# Mutations in a nanobody directed at a bacterial lysophospholipase

A leucine on a surface strand of the target, a bacterial lysophospholipase, offers a hydrophobic foothold among acidic and polar neighbours. The binder is a 120-residue nanobody. All structures and effects described here come from computational prediction of the interface, not from measurement.

Target sequence: MLTSVERLLFVRGVPIFKELRDDFLVRLASVMDELSFPNEHSIFTEGQEGRALYIVVSGRVRVHIGDRNLAELGKGTCFGEMSLFDAEPRSATVSTLETCECLILTQMQLYDAIDETPGIAINIIRLLSRRIRELNQKLNPPTPTVAGNKVVELRPSAG

Starting nanobody: QVQLVESGGGLVQAGGSLRLSCAASGFTVSKSSNGWYRQAPGKQRELVAAIKKSGGALYADFVEGRFTISRGNAKNTVYLQMNSLSVEDTAVYYCATFYSSGGKPKTFYWGQGTQVTVSS

Modelled complex:
Amino acid sequence: MLTSVERLLFVRGVPIFKELRDDFLVRLASVMDELSFPNEHSIFTEGQEGRALYIVVSGRVRVHIGDRNLAELGKGTCFGEMSLFDAEPRSATVSTLETCECLILTQMQLYDAIDETPGIAINIIRLLSRRIRELNQKLNPPTPTVAGNKVVELRPSAG
Amino acid sequence: QVQLVESGGGLVQAGGSLRLSCAASGFTVSKSSNGWYRQAPGKQRELVAAIKKSGGALYADFVEGRFTISRGNAKNTVYLQMNSLSVEDTAVYYCATFYSSGGKPKTFYWGQGTQVTVSS
């Protein structure tokens, strides 16, 4: 079982949480569940409606679509986080490559924390807004340094 | 010796219900983390539901509110109530515990499995 300090360190490593205020991180860390998964286990499957995120405490998982590997994730990494907010279908399957221990935050746990401390939601919205701006810059990278009155304006292409 | 014995599987029509039971011996179900797992032919085994030592439950995404895991502490048994079953729920269902005895590292102990078959 993880100590409160260990939990906080894992939660702070999650990209969508890393800039949350410390008091919010402590609240989220305190409500998370710990669960172990056996080797060769499907944690969730592509197409399923997801309502939880997972942080790998120990072990390794693979992210895949059918037989096509997309990534391997180890200690301190996070998966399943986008479905936590919108409950959209899982975009990939996540399977264990060895016995794994995970911290788990369910949608219900997050909503209960927000009900008690609404500032958590405001802080997350701000972080997601910044991530959207960062992704837009990657799709429309800025023109190299301007030296003659060129204005660089980044606009995503309409999809 | 840790032993888990599943029962309650069988053939059921889509939309129907089944209740699985997992009788445990060699450990106390209220003092360990217990779970139900399933494996369809050619598929990887997956969690269906887990019940923590503290009593809280976690469910796989595909459960969508249809199943409920519980403990009968007096009978040292773990249950899975399955409602609104569909053909996709057809699988062998296994009871498992993640348990440590005598200071040894924790490991998974598995039952033999019980077949659930959902017909359309």

Numbering is sequential along each chain and follows no antibody scheme. In the starting model, binder Ala50 and Leu58 of CDR2 rest on that leucine, target Leu35, while binder Lys52 forms a salt bridge with target Asp33. In CDR3, Phe98 meets target Ser36, and Phe108 lies along target Ser36, Phe37 and Pro38.

## Round 1: S33H, A50G, F98L and F108Y

Together, these mutations are predicted to compromise affinity severely. In the starting design, binder Ser33 grazes target Leu35, Ala50 sits against it, and the CDR3 phenylalanines cover target Ser36 to Pro38. The variant cannot be placed reliably on the target, and no single mutation can be blamed. The starting design remains the current lead.

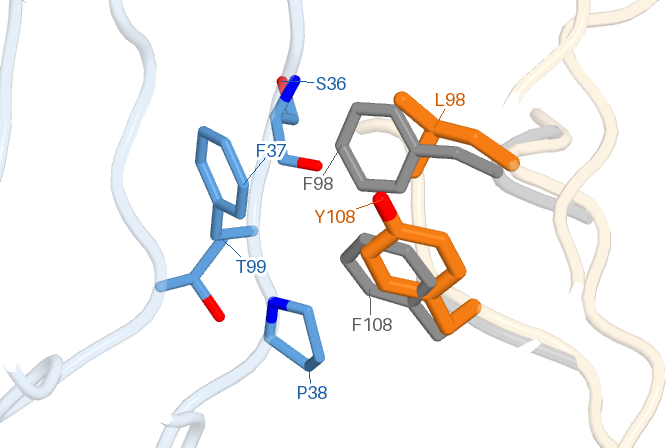
F108Y and F98L are overlaid on the earlier pose, with old side chains in gray, new ones in orange, and target Ser36, Phe37, Pro38 and Thr99 in blue. Here and below, any dashes link polar atoms that lie close in one sampled model; the text goes by what most predictions agree on, which may be fewer bonds.

## Round 2: F108V

The modelled interaction between the target and the F108V variant suffers greatly. Binder Phe108 spans target Ser36, Phe37 and Pro38, whereas valine yields no dependable bound structure. A short, branched side chain probably cannot cover this stretch as a flat ring does, and the mutation is dropped.

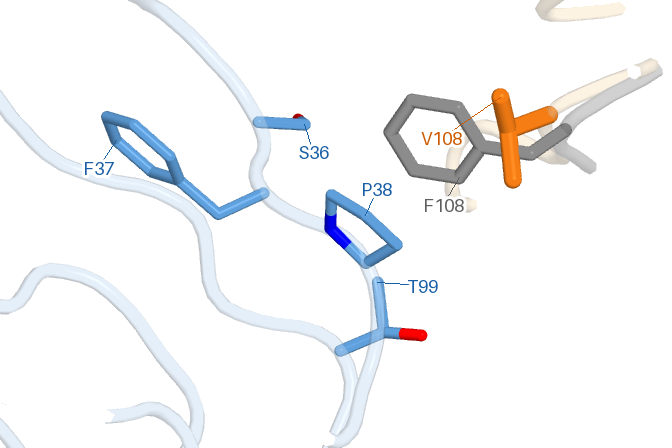
F108V is superimposed on the earlier pose beside target Ser36, Phe37, Pro38 and Thr99.

## Round 3: F108Y

With F108Y, predicted binding suffers badly. Tyrosine retains the ring that lies along target Ser36 to Pro38 and adds only a hydroxyl, yet the binding mode becomes uncertain. Burying a hydroxyl is costly unless it finds a partner, which may be the difficulty in this background. The current lead stands.

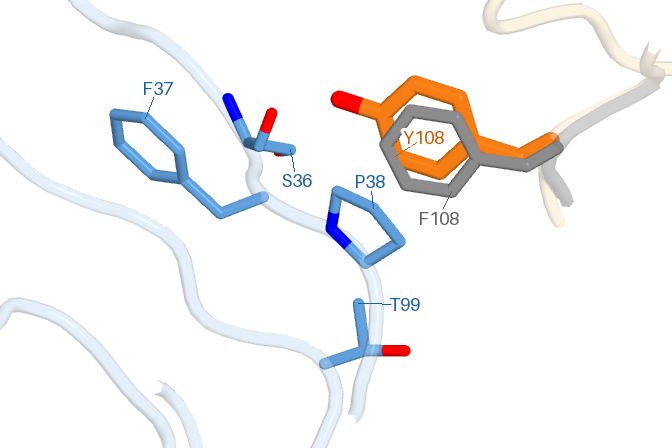
F108Y is laid onto the earlier pose with target Ser36, Phe37, Pro38 and Thr99.

## Round 4: A50E, K52N, F98Q and F108Y

Against the current lead, this variant is expected to bind far more weakly and is discarded. No trustworthy complex emerges. Binder Asn52 lacks the charge for the salt bridge with target Asp33, Glu50 would put a charge beside target Leu35, and both CDR3 positions become more polar. Any of these changes could contribute.

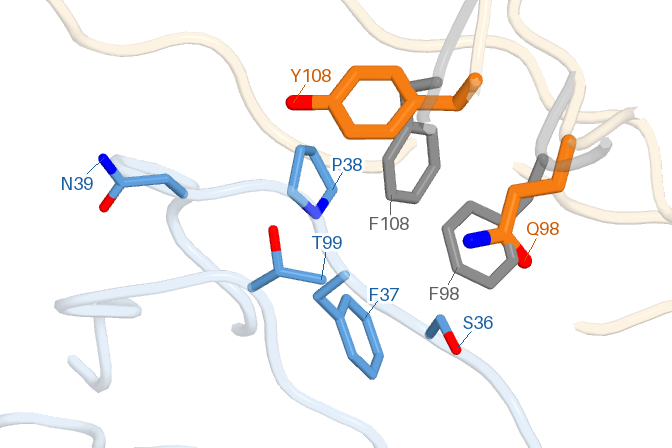
F108Y and F98Q are overlaid on the earlier pose near target Ser36, Phe37, Pro38, Asn39 and Thr99.

## Round 5: F98Y

In this binder, F98Y boosts predicted binding. Binder Phe98 contacts target Ser36, and tyrosine keeps that contact while also reaching target Thr99. A ring with a polar tip plausibly suits these small, hydroxyl-bearing neighbours. The variant becomes the current lead.

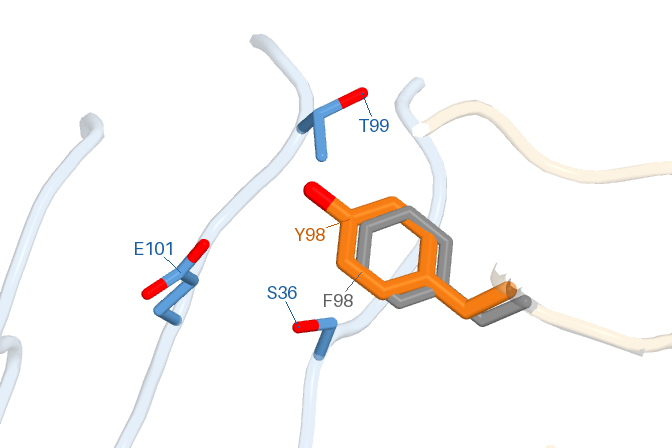
F98Y is shown with target Ser36, Thr99 and Glu101.

## Round 6: A50L, K52A, L58V and Y98H

These mutations sharply compromise computed affinity for the target. Binder Ala52 still touches target Asp33 but forms no salt bridge, and Val58 keeps target Leu35 and Ile104 while losing Asp33.

New contacts do appear. Binder Leu50 reaches target Phe37, and binder Ser54 hydrogen-bonds to target Asp33. Binder His98 hydrogen-bonds to target Ser36 and exchanges Thr99 for Glu101. The lost charge pair may outweigh these gains, although the combination does not isolate it. None of the mutations is kept.

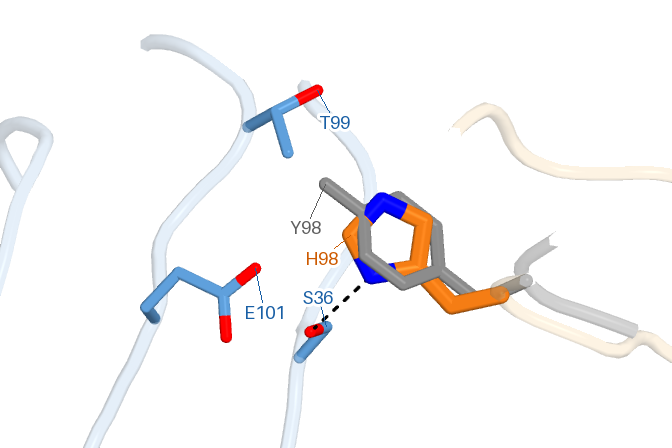
Y98H is shown beside target Ser36, Thr99 and Glu101.

## Round 7: F108Y

The predicted interaction between the target and the F108Y variant, now carrying Tyr98, suffers heavily. The binder's phenylalanine contacts along target Ser36 to Pro38 again give way to an unresolved binding mode. Tyr98 is evidently not enough to accommodate the mutation, so Phe108 stays.

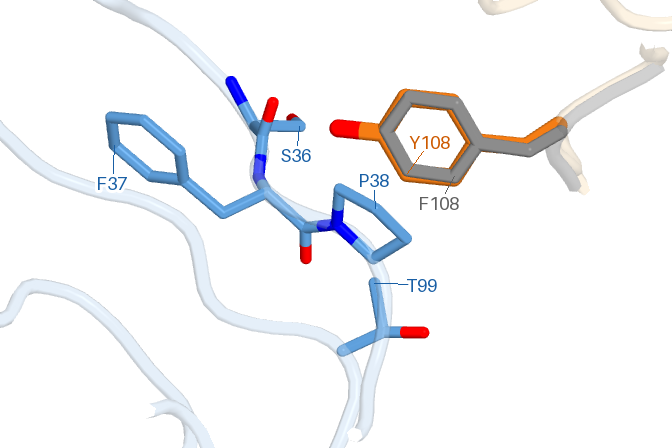
F108Y is superimposed on the earlier pose against target Ser36, Phe37, Pro38 and Thr99.

## Round 8: S33T

With S33T, modelled binding improves. This CDR1 position only brushes target Leu35, whether as serine or as threonine with its extra methyl group, so the contacts do not explain the gain. Thr33 joins Tyr98 in the current lead.

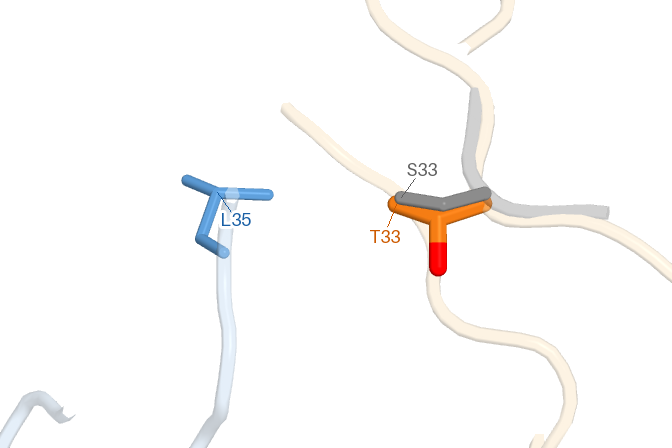
S33T is shown next to target Leu35.

## Round 9: A50W

Compared with the current lead, the A50W variant is predicted to bind much more weakly. Alanine and tryptophan both rest on target Leu35, and the large indole gains no new partner. Space here is probably too limited for it, and the binder keeps Ala50.

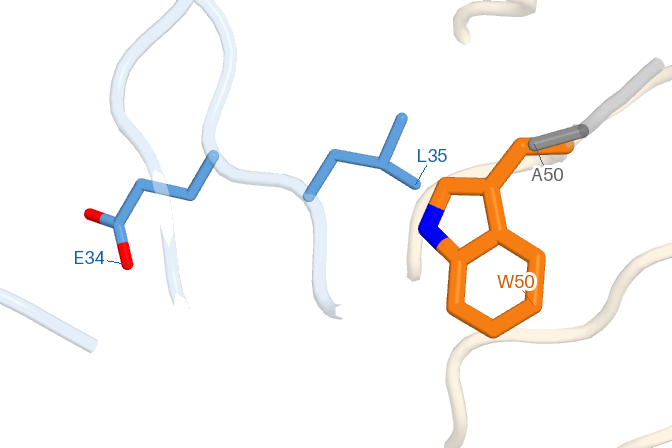
A50W is shown with target Glu34 and Leu35.

## Round 10: F108I

In this binder, F108I greatly reduces predicted binding and is rejected. Without the ring over target Ser36, Phe37 and Pro38, the model finds no convincing placement. Together with the valine result, this suggests that hydrophobicity alone is insufficient and that aromatic shape matters.

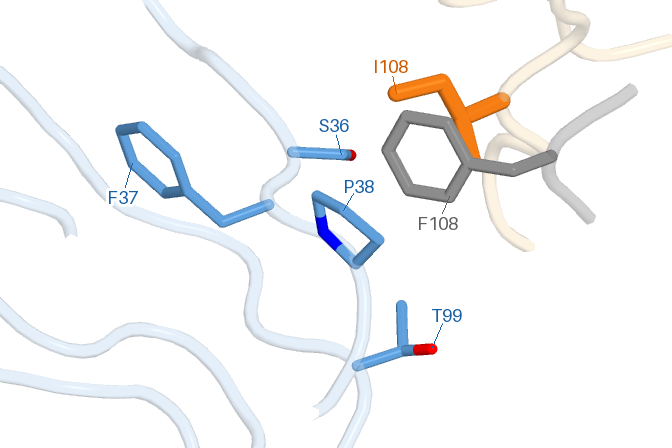
F108I is laid onto the earlier pose near target Ser36, Phe37, Pro38 and Thr99.

## Round 11: S32Y, K52F, K53R and G102R

These mutations are expected to compromise affinity severely. Binder Phe52 lies against target Asp33 and Leu35 but cannot form the salt bridge, and binder Leu58 loses its contact with Asp33. Binder Arg53 picks up target Met1, and Tyr98 gains target Glu101, while binder positions 32 and 102 make no lasting contact before or after. Leaving the aspartate beside a nonpolar ring is a plausible cost, though it is not tested separately. The current lead is unchanged.

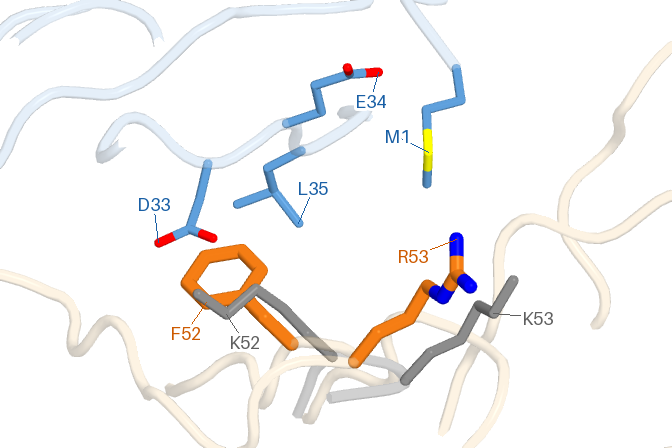
K52F and K53R are shown with target Met1, Asp33, Glu34 and Leu35.

## Round 12: L58Q

The computed interaction between the target and the L58Q variant suffers greatly. Binder Leu58 contacts target Asp33, Leu35 and Ile104, whereas the glutamine variant has no reliable placement. A polar amide is probably a poor match for this largely hydrophobic patch, and leucine is retained.

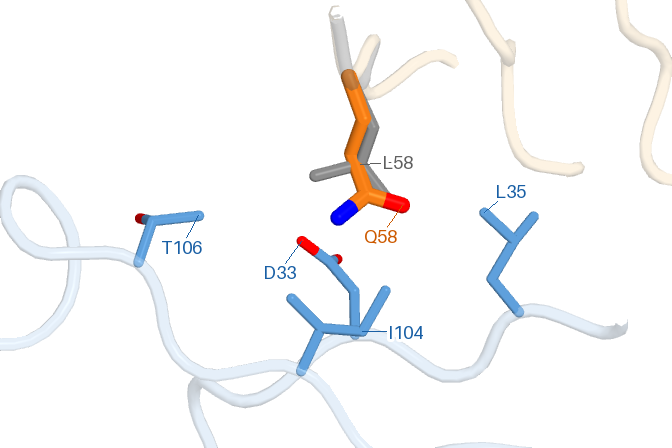
L58Q is overlaid on the earlier pose with target Asp33, Leu35, Ile104 and Thr106.

## Round 13: K52G

With K52G, predicted binding suffers badly. The salt bridge disappears, leaving glycine in only glancing contact with target Asp33, Glu34 and Leu35. Among other shifts, the backbone of binder Leu47 loses its hydrogen bond to target His41, binder Leu58 leaves target Asp33, and binder Tyr98 gains target Glu101. This single mutation supports a role for the charge pair, although glycine may also loosen the loop. Lys52 stays.

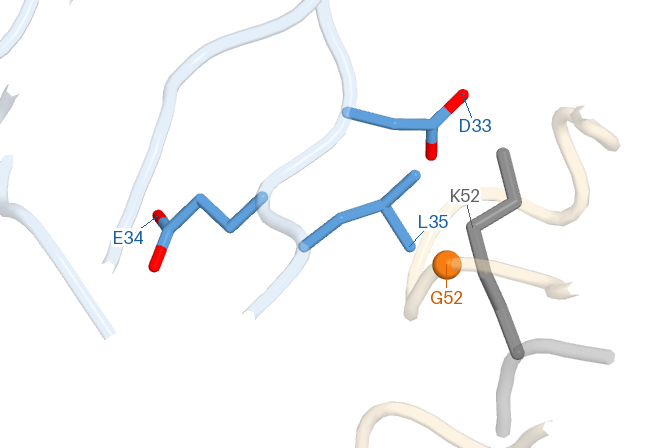
K52G is shown beside target Asp33, Glu34 and Leu35.

## Round 14: L58F, S100R, S101L and F108Y

Against the current lead, this variant is predicted to bind more tightly, and all four mutations are carried forward. Binder Phe58 gives up target Asp33, keeps Leu35 and Ile104, and extends to Tyr54 and Thr106. Binder Tyr108 preserves the packing along target Ser36 to Pro38 and adds hydrogen bonds to the Ser36 side chain and to the backbone of Ser36 and Phe37. Binder positions 100 and 101 remain without persistent target contacts.

F108Y alone is strongly unfavourable in the earlier models, so its effect appears to depend on context. The accompanying mutations may position the binder so that the tyrosine finds polar partners, but the gain cannot be assigned to any one change.

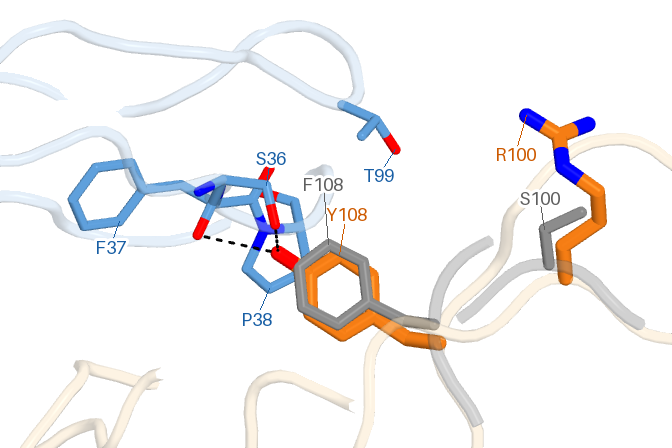
F108Y and S100R are shown with target Ser36, Phe37, Pro38 and Thr99.

## Round 15: F58S

In this binder, F58S sharply reduces modelled binding. Phe58 covers target Leu35, Tyr54, Ile104 and Thr106, and serine gives no credible complex. As with glutamine, a polar side chain seems unable to replace hydrophobic packing here. The current lead keeps Phe58.

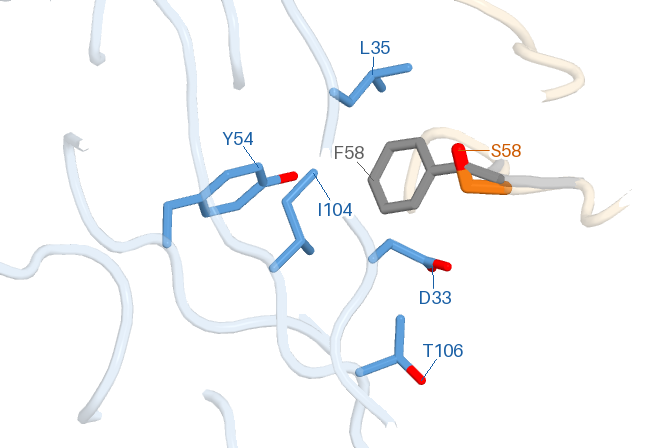
F58S is superimposed on the earlier pose with target Asp33, Leu35, Tyr54, Ile104 and Thr106.

## Round 16: K104E

The K104E mutation leaves predicted affinity about the same. Neither lysine nor glutamate at this CDR3 position engages the target consistently, which probably explains why the charge reversal is tolerated. It is not adopted.

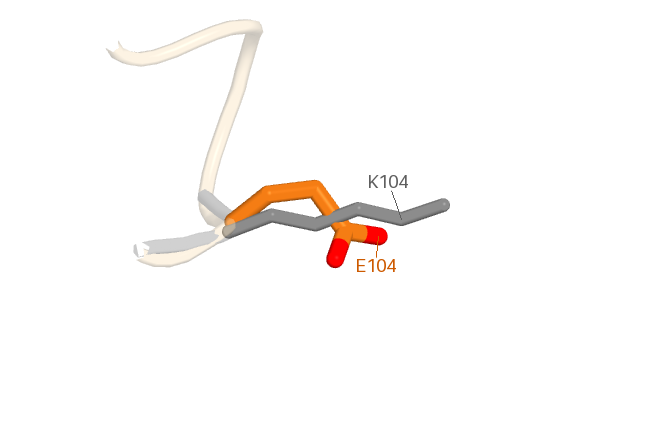
K104E is shown with no target residue near enough to draw.

## Round 17: F58L

The modelled interaction between the target and the F58L variant suffers heavily. Binder Leu58 keeps target Leu35 and regains Asp33, but loses Tyr54, Ile104 and Thr106. This reversion isolates one mutation from round 14 and indicates that the ring matters in this background, probably through its broader reach. Phe58 is retained.

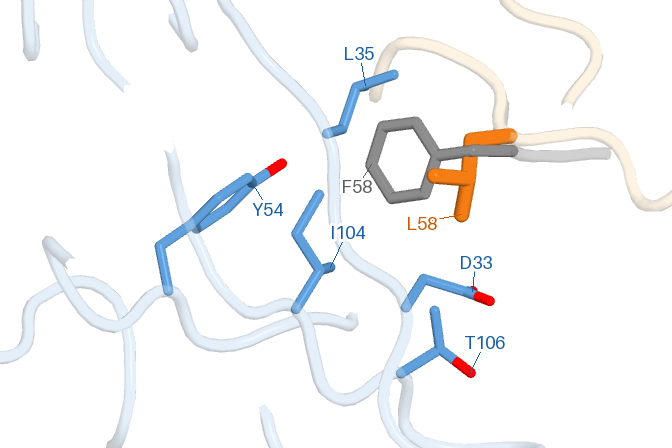
F58L is shown with target Asp33, Leu35, Tyr54, Ile104 and Thr106.

## The resulting design: S33T, L58F, F98Y, S100R, S101L and F108Y

The round 14 variant is the best design overall. It is predicted to bind far better than the starting nanobody, although confidence in its modelled interface is only moderate.

Final sequence: QVQLVESGGGLVQAGGSLRLSCAASGFTVSKSTNGWYRQAPGKQRELVAAIKKSGGAFYADFVEGRFTISRGNAKNTVYLQMNSLSVEDTAVYYCATYYRLGGKPKTYYWGQGTQVTVSS

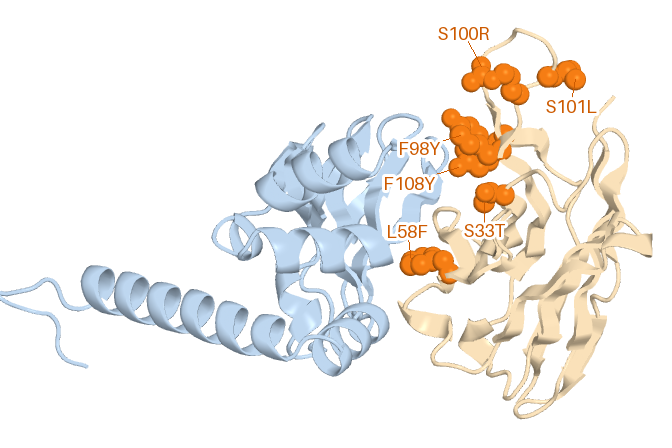
The whole final complex shows the target in pale blue, the binder in pale orange, and side chains that differ from the start as orange spheres.

## What this target wants from a binder

The predictions favour aromatic side chains along the target stretch from Leu35 to Pro38. Phenylalanine at binder position 58 covers target Leu35, Tyr54, Ile104 and Thr106. Tyrosine at binder position 98 meets target Ser36 and Thr99 and, in the final model, hydrogen-bonds to Glu101. Binder position 108 also calls for a ring, with tyrosine favoured only in the company of Phe58, Arg100 and Leu101.

The models also favour binder Lys52 opposite target Asp33, a small Ala50 against target Leu35, and threonine at binder position 33, for reasons that remain unclear. The binder's framework supplies further contacts that no round tests directly: Tyr37 and Trp110 lie on target Pro38, Gln44, Arg45 and Leu47 engage target Glu40 to Ser42, and Asp61 pairs with target Arg90.

The predictions argue against polar or smaller side chains at binder position 58, branched aliphatic ones at 108, tryptophan at 50, and removal of the positive charge at 52.